Our target is a DUF3052 domain-containing protein from Rhodothermales. The site is largely helical, with small nonpolar side chains and a few leucines bordered by aspartates, a glutamate and arginines.

Here is the target sequence: MSRALWQKLGYKPGTVAVADEAPERYRSLLAGLPGGVTFGTLDDRPTLVHHFTTEAAGLDARLAVFADAIARNGAIWVSWPKKGSGVASTVTGDVVRGAAFPLGLVDVKVCAVDDTWTATKLVIRKELR

And here is the starting design, an 85-residue minibinder: SLSFADYLREYARKNKLDEYVARRLIRMFMYLRALYRMLREAGGSKRARRRLERQIRRARESFYRALRRNGASEEIIERLERFFQ

Predicted starting complex, target first:
């Protein structure tokens, strides 16, 4: 089934989102986004954080910040460059999981954002919600 | 004697914070400390120093916010401020 990117990422009416370090075109990638979505800050108890990174260093600290900030049923999407995209990166899926698991986060979904960026969805472990 | 990371571990235990909250706070502290170390050791590049200063400000704001959300008193915040001077 072919779905719009905003649907794959879980945007919906009522979403309070933070786009962190997002590429300039991020909002155009969300074409068709429904009304009722608010882009705010980490102080707003976001239900969706989408973090873009190319550097493994410090990722665990960034994820710790996001996990503290999100609503308990919220999600943290982490995007890094695909292999072959031409964008240098020290981030891999294993790097993301290694940073996330000790913090009580688990990966539950993967999707492509565009030709450059892949994404993994992290959520707070069920027993911690 | 004890490092400030050990102080945070004792703080978390004393205040009965769950282990994942404690781990998140310790990761934030260690990252902030590493950024300050990098700034002290930075060479003459103004651009590199400005980047580190921005990272420090963001990391500090996030860490103090997390501490307050998890019950830290202003006394604890003040001790941390002195530690990072």
């Amino acid at each position: 089934m072919s779905r719009a990117l905003w649907q794959k990422l879980g945007y919906k009416p009522g979403t309070v989102a933070v786009a962190d370090e997002a590429p300039e075109r991020y909002r155009s990638l969300l074409a068709g986004l429904p009304g009722g979505v608010t882009f705010g800050t980490l102080d707003d108890r976001p239900t969706l954080v989408h973090h873009f990174t190319t550097e493994a260093a410090g990722l665990d600290a960034r994820l710790a910040v996001f996990a503290d900030a999100i609503a308990r049923n919220g999600a943290i999407w982490v995007s890094w460059p695909k292999k072959g995209s031409g964008v240098a990166s020290t981030v891999t899926g294993d790097v993301v999981r290694g940073a996330a698991f000790p913090l009580g986060l688990v990966d539950v979904k993967v999707c492509a954002v565009d030709d450059t960026w892949t994404a993994t969805k992290l959520v707070i472990r069920k027993e911690l919600r | 004697s004890l490092s400030f990371a050990d102080y945070l571990r004792e703080y978390a235990r004393k205040n009965k914070l769950d282990e994942y909250v404690a781990r998140r706070l310790i990761r934030m502290f260690m990252y902030l400390r590493a950024l300050y170390r990098m700034l002290r050791e930075a060479g003459g590049s103004k651009r590199a120093r400005r980047r580190l200063e921005r990272q420090i400000r963001r990391a500090r704001e996030s860490f103090y916010r997390a501490l307050r959300r998890n019950g830290a008193s202003e006394e604890i915040i003040e001790r941390l401020e002195r530690f990072f001077q």

All structures were predicted, and every effect came from comparing modelled interfaces, not from measurement.

At the outset, the binder's second helix lay across the target's Ala61, Ala64 and Val65 and reached its Leu103, while the third helix supplied mostly charged and polar contacts. Every mutation was made in the binder, and each variant was compared with the best design up to then, the parent sequence.

We began with valine in place of Ala22, a second-helix residue with no persistent target contact. The variant came out ahead in the prediction and became the parent sequence. Valine made no lasting contact either, although binder Arg58 lost both a salt bridge to target Asp20 and a close approach to target Arg62. The contacts offered no clear explanation.

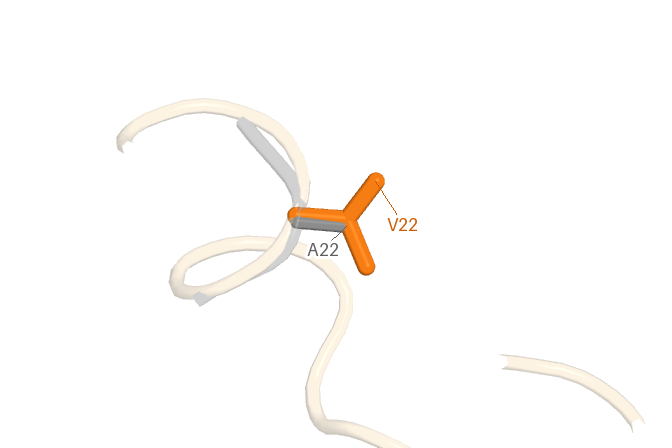
Valine in place of Ala22, with the old side chain gray and the new one orange; target residues, blue in close-ups, are too distant to appear here. Here and below, any dashes link polar atoms that lie close in one sampled model; the text follows the consensus of the predictions, so the two can differ.

Next came threonine in place of Arg27, which lay against target Asp60 and formed a salt bridge with it from the second helix. This mutation was predicted to be beneficial and was kept. Threonine nestled against the target's Asp60, Ala61 and Ala64, while binder Arg58 regained its salt bridge and binder Arg23 lost a hydrogen bond. A compact side chain may have suited those alanines better than a long, charged one.

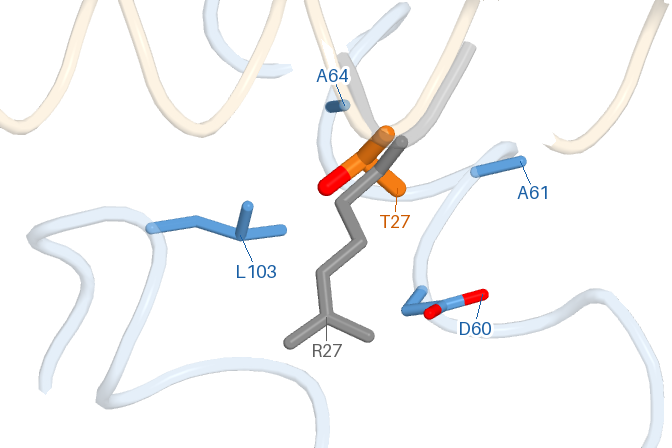
Threonine in place of Arg27, with target Asp60, Ala61, Ala64 and Leu103.

On the same helix, one variant combined threonine in place of Arg23 with isoleucine in place of Arg24. Arg23 had touched target Pro102; Arg24 had rested on target Ala64, Ala67 and Leu103, hydrogen bonding to that leucine's backbone. The pair underperformed in silico. Thr23 met target Leu103, Ile24 met target Ala64, Ala67 and Asp68, and neighbouring contacts shifted. Losing the backbone bond was a plausible cost, though the two mutations were not separated here.

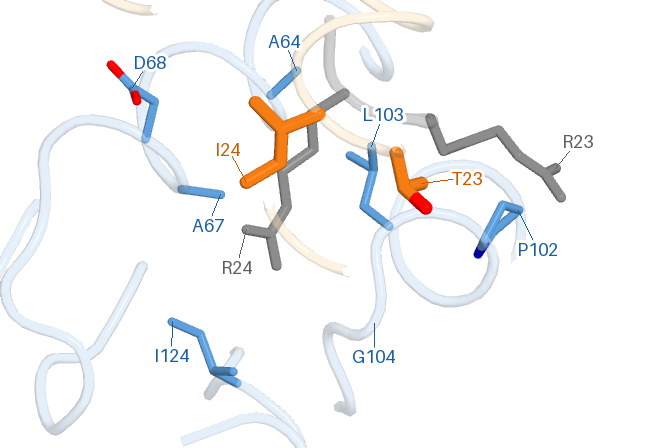
Threonine in place of Arg23 and isoleucine in place of Arg24, with target Ala64, Ala67, Asp68, Pro102 and Leu103.

What about phenylalanine in place of Arg24, with the same two alanines and leucine at stake? Predicted binding was far weaker, and the binder could not be placed reliably. The ring could not donate arginine's hydrogen bond, and it may also have fitted poorly.

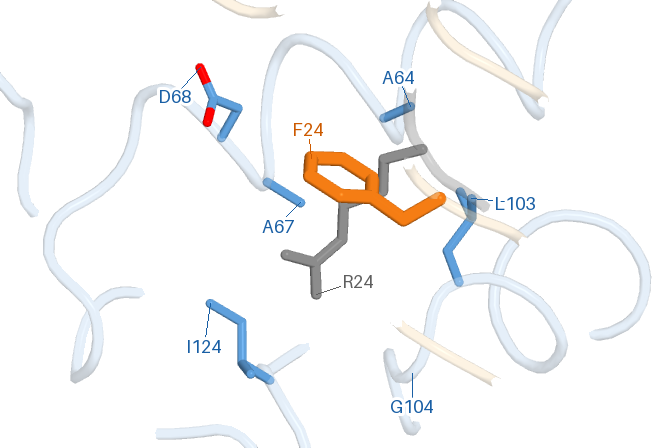
Phenylalanine in place of Arg24, with target Ala64, Ala67 and Leu103.

On the third helix came glycine in place of Asn70, which had hydrogen bonded to target Asp68. This was predicted to destabilize the complex. Glycine kept no regular contact, so the missing bond was a likely cause, perhaps along with a more flexible helix.

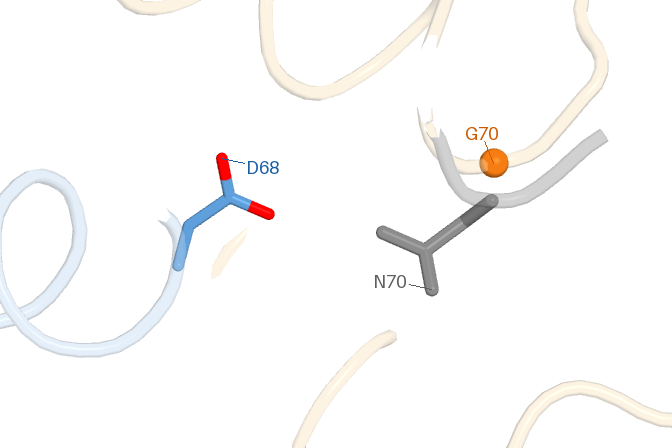
Glycine in place of Asn70, with target Asp68.

Another variant put leucine in place of Met28, which sat on target Ala64 and Val65 from the second helix. It fell far behind in the prediction. Leucine touched the same residues, but binder Tyr31 lost target Gly58, and binder Arg58 lost target Asp20. Perhaps the branched side chain could not settle as flexible methionine had, and shifted the binder.

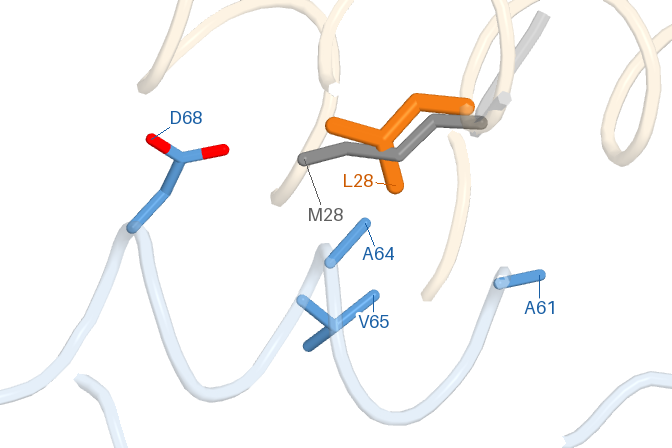
Leucine in place of Met28, with target Ala61, Ala64, Val65 and Asp68.

Leucine in place of Met28 was then paired with phenylalanine in place of Tyr20. That tyrosine, early in the second helix, had contacted the target's Pro102, Leu103, Gly104 and Leu128 and hydrogen bonded to its Arg125. Predicted binding was weaker than for the parent sequence. Phe20 kept the packing without the bond, and Leu28 now met target Ala61 and Ala64. The setback was smaller than with leucine alone, so phenylalanine may have partly compensated.

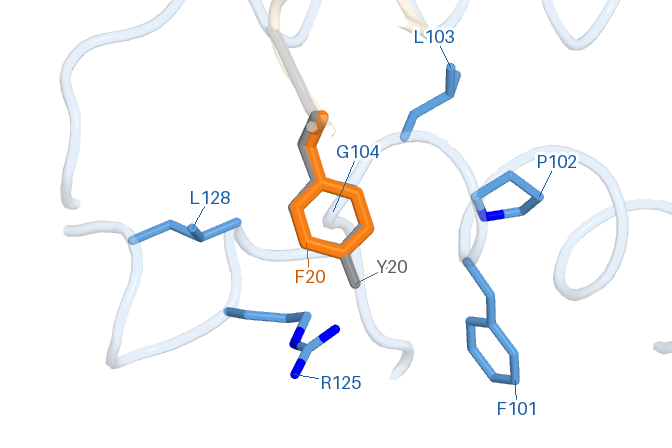
Phenylalanine in place of Tyr20, with target Pro102, Leu103, Gly104, Arg125 and Leu128.

Then we had lysine in place of Ala66, a third-helix residue tucked against target Asp68. The mutation was predicted to be strongly deleterious, and no dependable binding arrangement emerged. Lysine beside aspartate might sound attractive, but there was probably too little room for it.

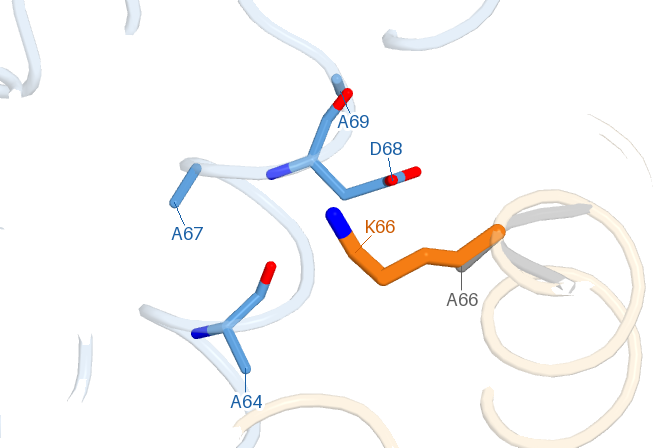
Lysine in place of Ala66, overlaid on the earlier design's pose, with target Ala64, Ala67, Asp68 and Ala69.

Tyrosine in place of Arg23 came together with phenylalanine in place of Arg69. Arg23 had touched target Pro102, while Arg69, on the third helix, had made a salt bridge and a backbone hydrogen bond to target Asp68, near target Arg45. This variant underperformed badly in silico, leaving the binder's position uncertain. Removing the bonds to that aspartate may have mattered, but either mutation could have been responsible.

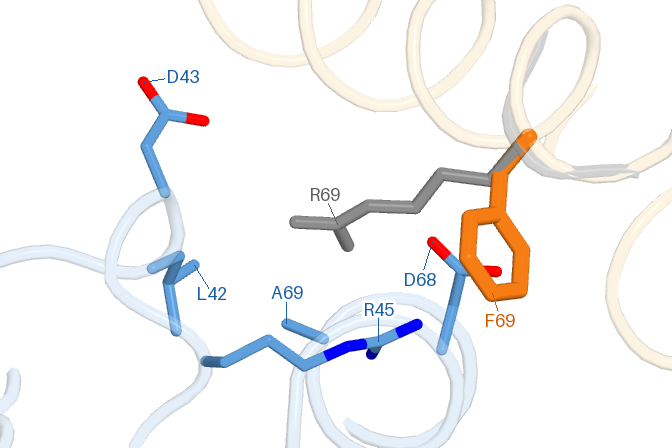
Phenylalanine in place of Arg69, overlaid on the earlier design's pose, with target Asp43, Arg45 and Asp68.

Another pair was glutamate in place of Asp18, a loop residue that only grazed target Leu128, and alanine in place of Arg24, the partner of the target's Leu103 backbone. Together they were predicted to destabilize the complex greatly, and no convincing placement was found. Given the earlier variants, I would suspect the missing arginine, without excluding the glutamate.

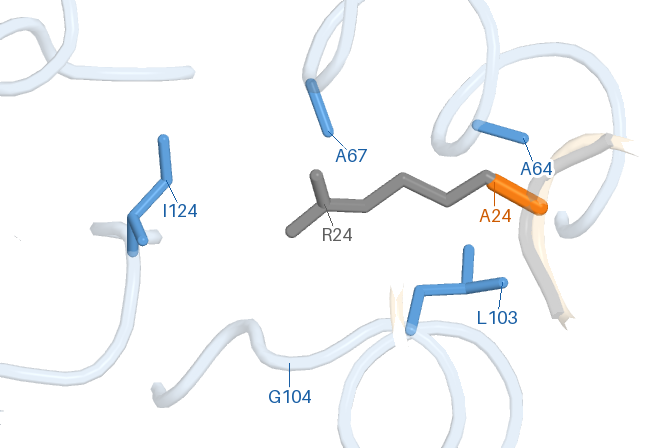
Alanine in place of Arg24, overlaid on the earlier design's pose, with target Ala64, Ala67 and Leu103.

Further along the second helix came phenylalanine in place of Tyr31, which leaned on target Gly58 and Ala61. The change was predicted to be neutral and was not retained. Phenylalanine made the same contacts, suggesting that the hydroxyl contributed little.

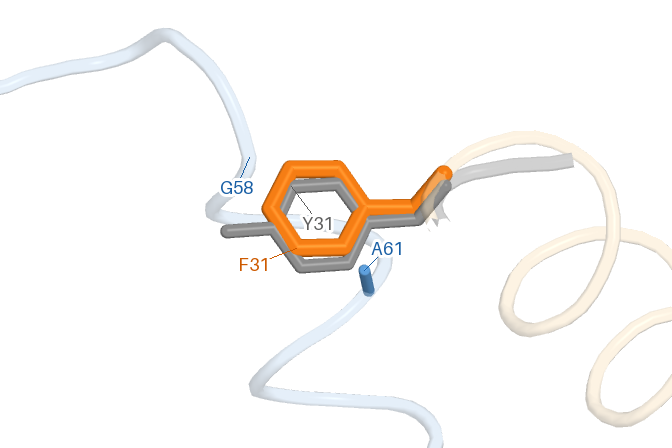
Phenylalanine in place of Tyr31, with target Gly58 and Ala61.

The parent sequence, still carrying just Val22 and Thr27 as changes, next received glutamate in place of Ser62, a third-helix residue touching target Val65. Predicted binding was stronger, and the mutation was carried forward. Glutamate preserved that contact and added a salt bridge to the target's Arg62, a likely source of the gain. Elsewhere, binder Arg23 recovered its hydrogen bond to the backbone of target Pro102, and binder Arg69 reached target Ala69.

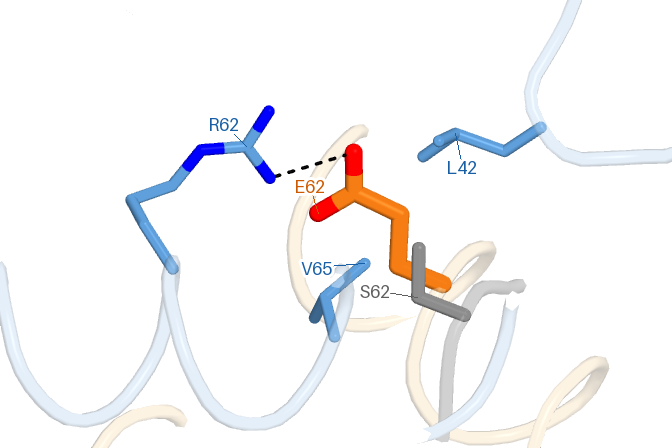
Glutamate in place of Ser62, with target Leu42, Arg62 and Val65.

Then came arginine in place of Asp18 and isoleucine in place of Tyr20. The aspartate had no consistent partner, while the tyrosine covered target Pro102, Leu103, Gly104 and Leu128. This variant outperformed the parent sequence in silico and replaced it. Arg18 hydrogen bonded to the backbone of target Leu128, despite lying near target Arg72. Ile20 kept the tyrosine's contacts except the proline, to which binder Arg23 also lost its bond. The new hydrogen bond or the smaller nonpolar side chain could have helped; neither was tried alone.

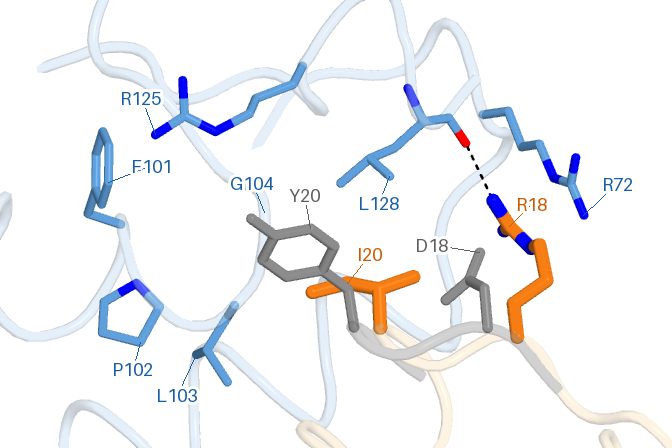
Arginine in place of Asp18 and isoleucine in place of Tyr20, with target Arg72, Pro102, Leu103, Gly104 and Leu128.

In the first helix we had glutamate in place of Tyr11, which had no sustained contact with the target. Predicted binding was essentially unchanged, so tyrosine stayed. Binder Arg23 regained its backbone bond, but glutamate itself found no partner, consistent with a position outside the interface.

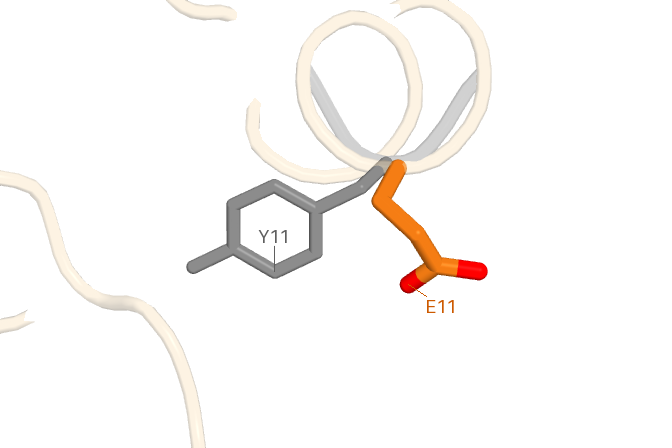
Glutamate in place of Tyr11, with no target residue near enough to draw.

Back on the second helix came leucine in place of Arg24, which still spanned target Ala64, Ala67 and Leu103. The variant came out far behind in the prediction, without a well-defined docking position. Nonpolar bulk apparently could not substitute for a side chain that both packed and hydrogen bonded.

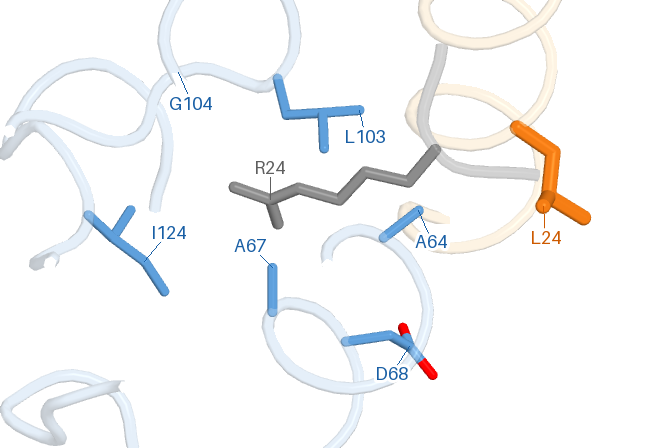
Leucine in place of Arg24, with target Ala64, Ala67 and Leu103.

Isoleucine in place of Arg24 was also tried alone, against those same target residues. It was predicted to be highly deleterious, and the binder had no trustworthy placement, again pointing to arginine's dual role. The earlier variant containing this isoleucine had suffered less, but it also carried Thr23 and came from a different parent sequence.

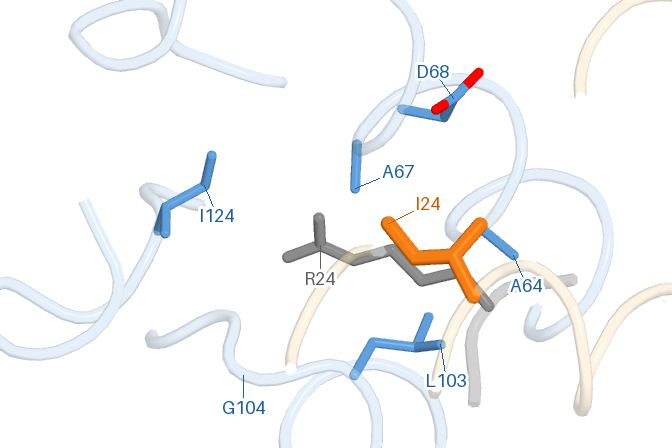
Isoleucine in place of Arg24, with target Ala64, Ala67 and Leu103.

Glycine in place of Asn70 returned on the updated parent sequence, where the asparagine still bonded to target Asp68. Once more, predicted binding was weaker. Glycine again lacked a stable partner, supporting the inference that this hydrogen bond was useful.

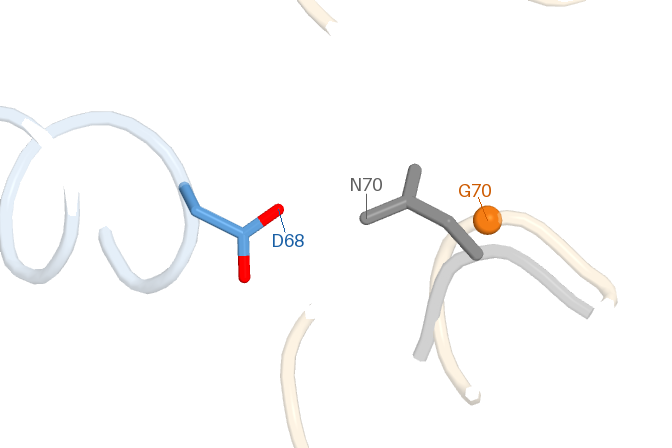
Glycine in place of Asn70, beside target Asp68.

The best design overall therefore carried Arg18, Ile20, Val22, Thr27 and Glu62. It came out far ahead of the starting design in the prediction, with a confidently modelled interface.

Here is its sequence: SLSFADYLREYARKNKLREIVVRRLITMFMYLRALYRMLREAGGSKRARRRLERQIRRAREEFYRALRRNGASEEIIERLERFFQ

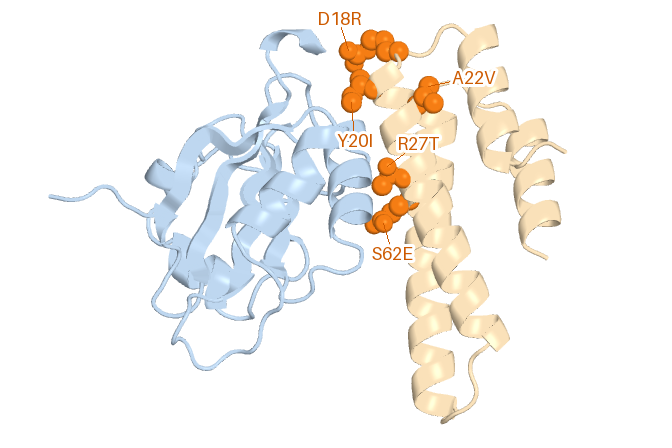
The whole final complex, with the target pale blue, the binder pale orange and side chains that differ from the start as orange spheres.

So what did this target want from a binder? On the second helix, the predictions favored Arg24, lying across the target's alanines and bonding to its Leu103 backbone, and flexible Met28 over target Ala64 and Val65. Around them, they favored compact threonine at 27 and accepted nonpolar isoleucine at 20, alongside arginine at 18, and either tyrosine or phenylalanine at 31. On the third helix, they favored glutamate at 62 facing the target's Arg62, and small Ala66 and hydrogen-bonding Asn70 beside its Asp68, probably with Arg69 as well. They argued against nonpolar replacements at binder position 24, leucine at 28, lysine at 66 and glycine at 70.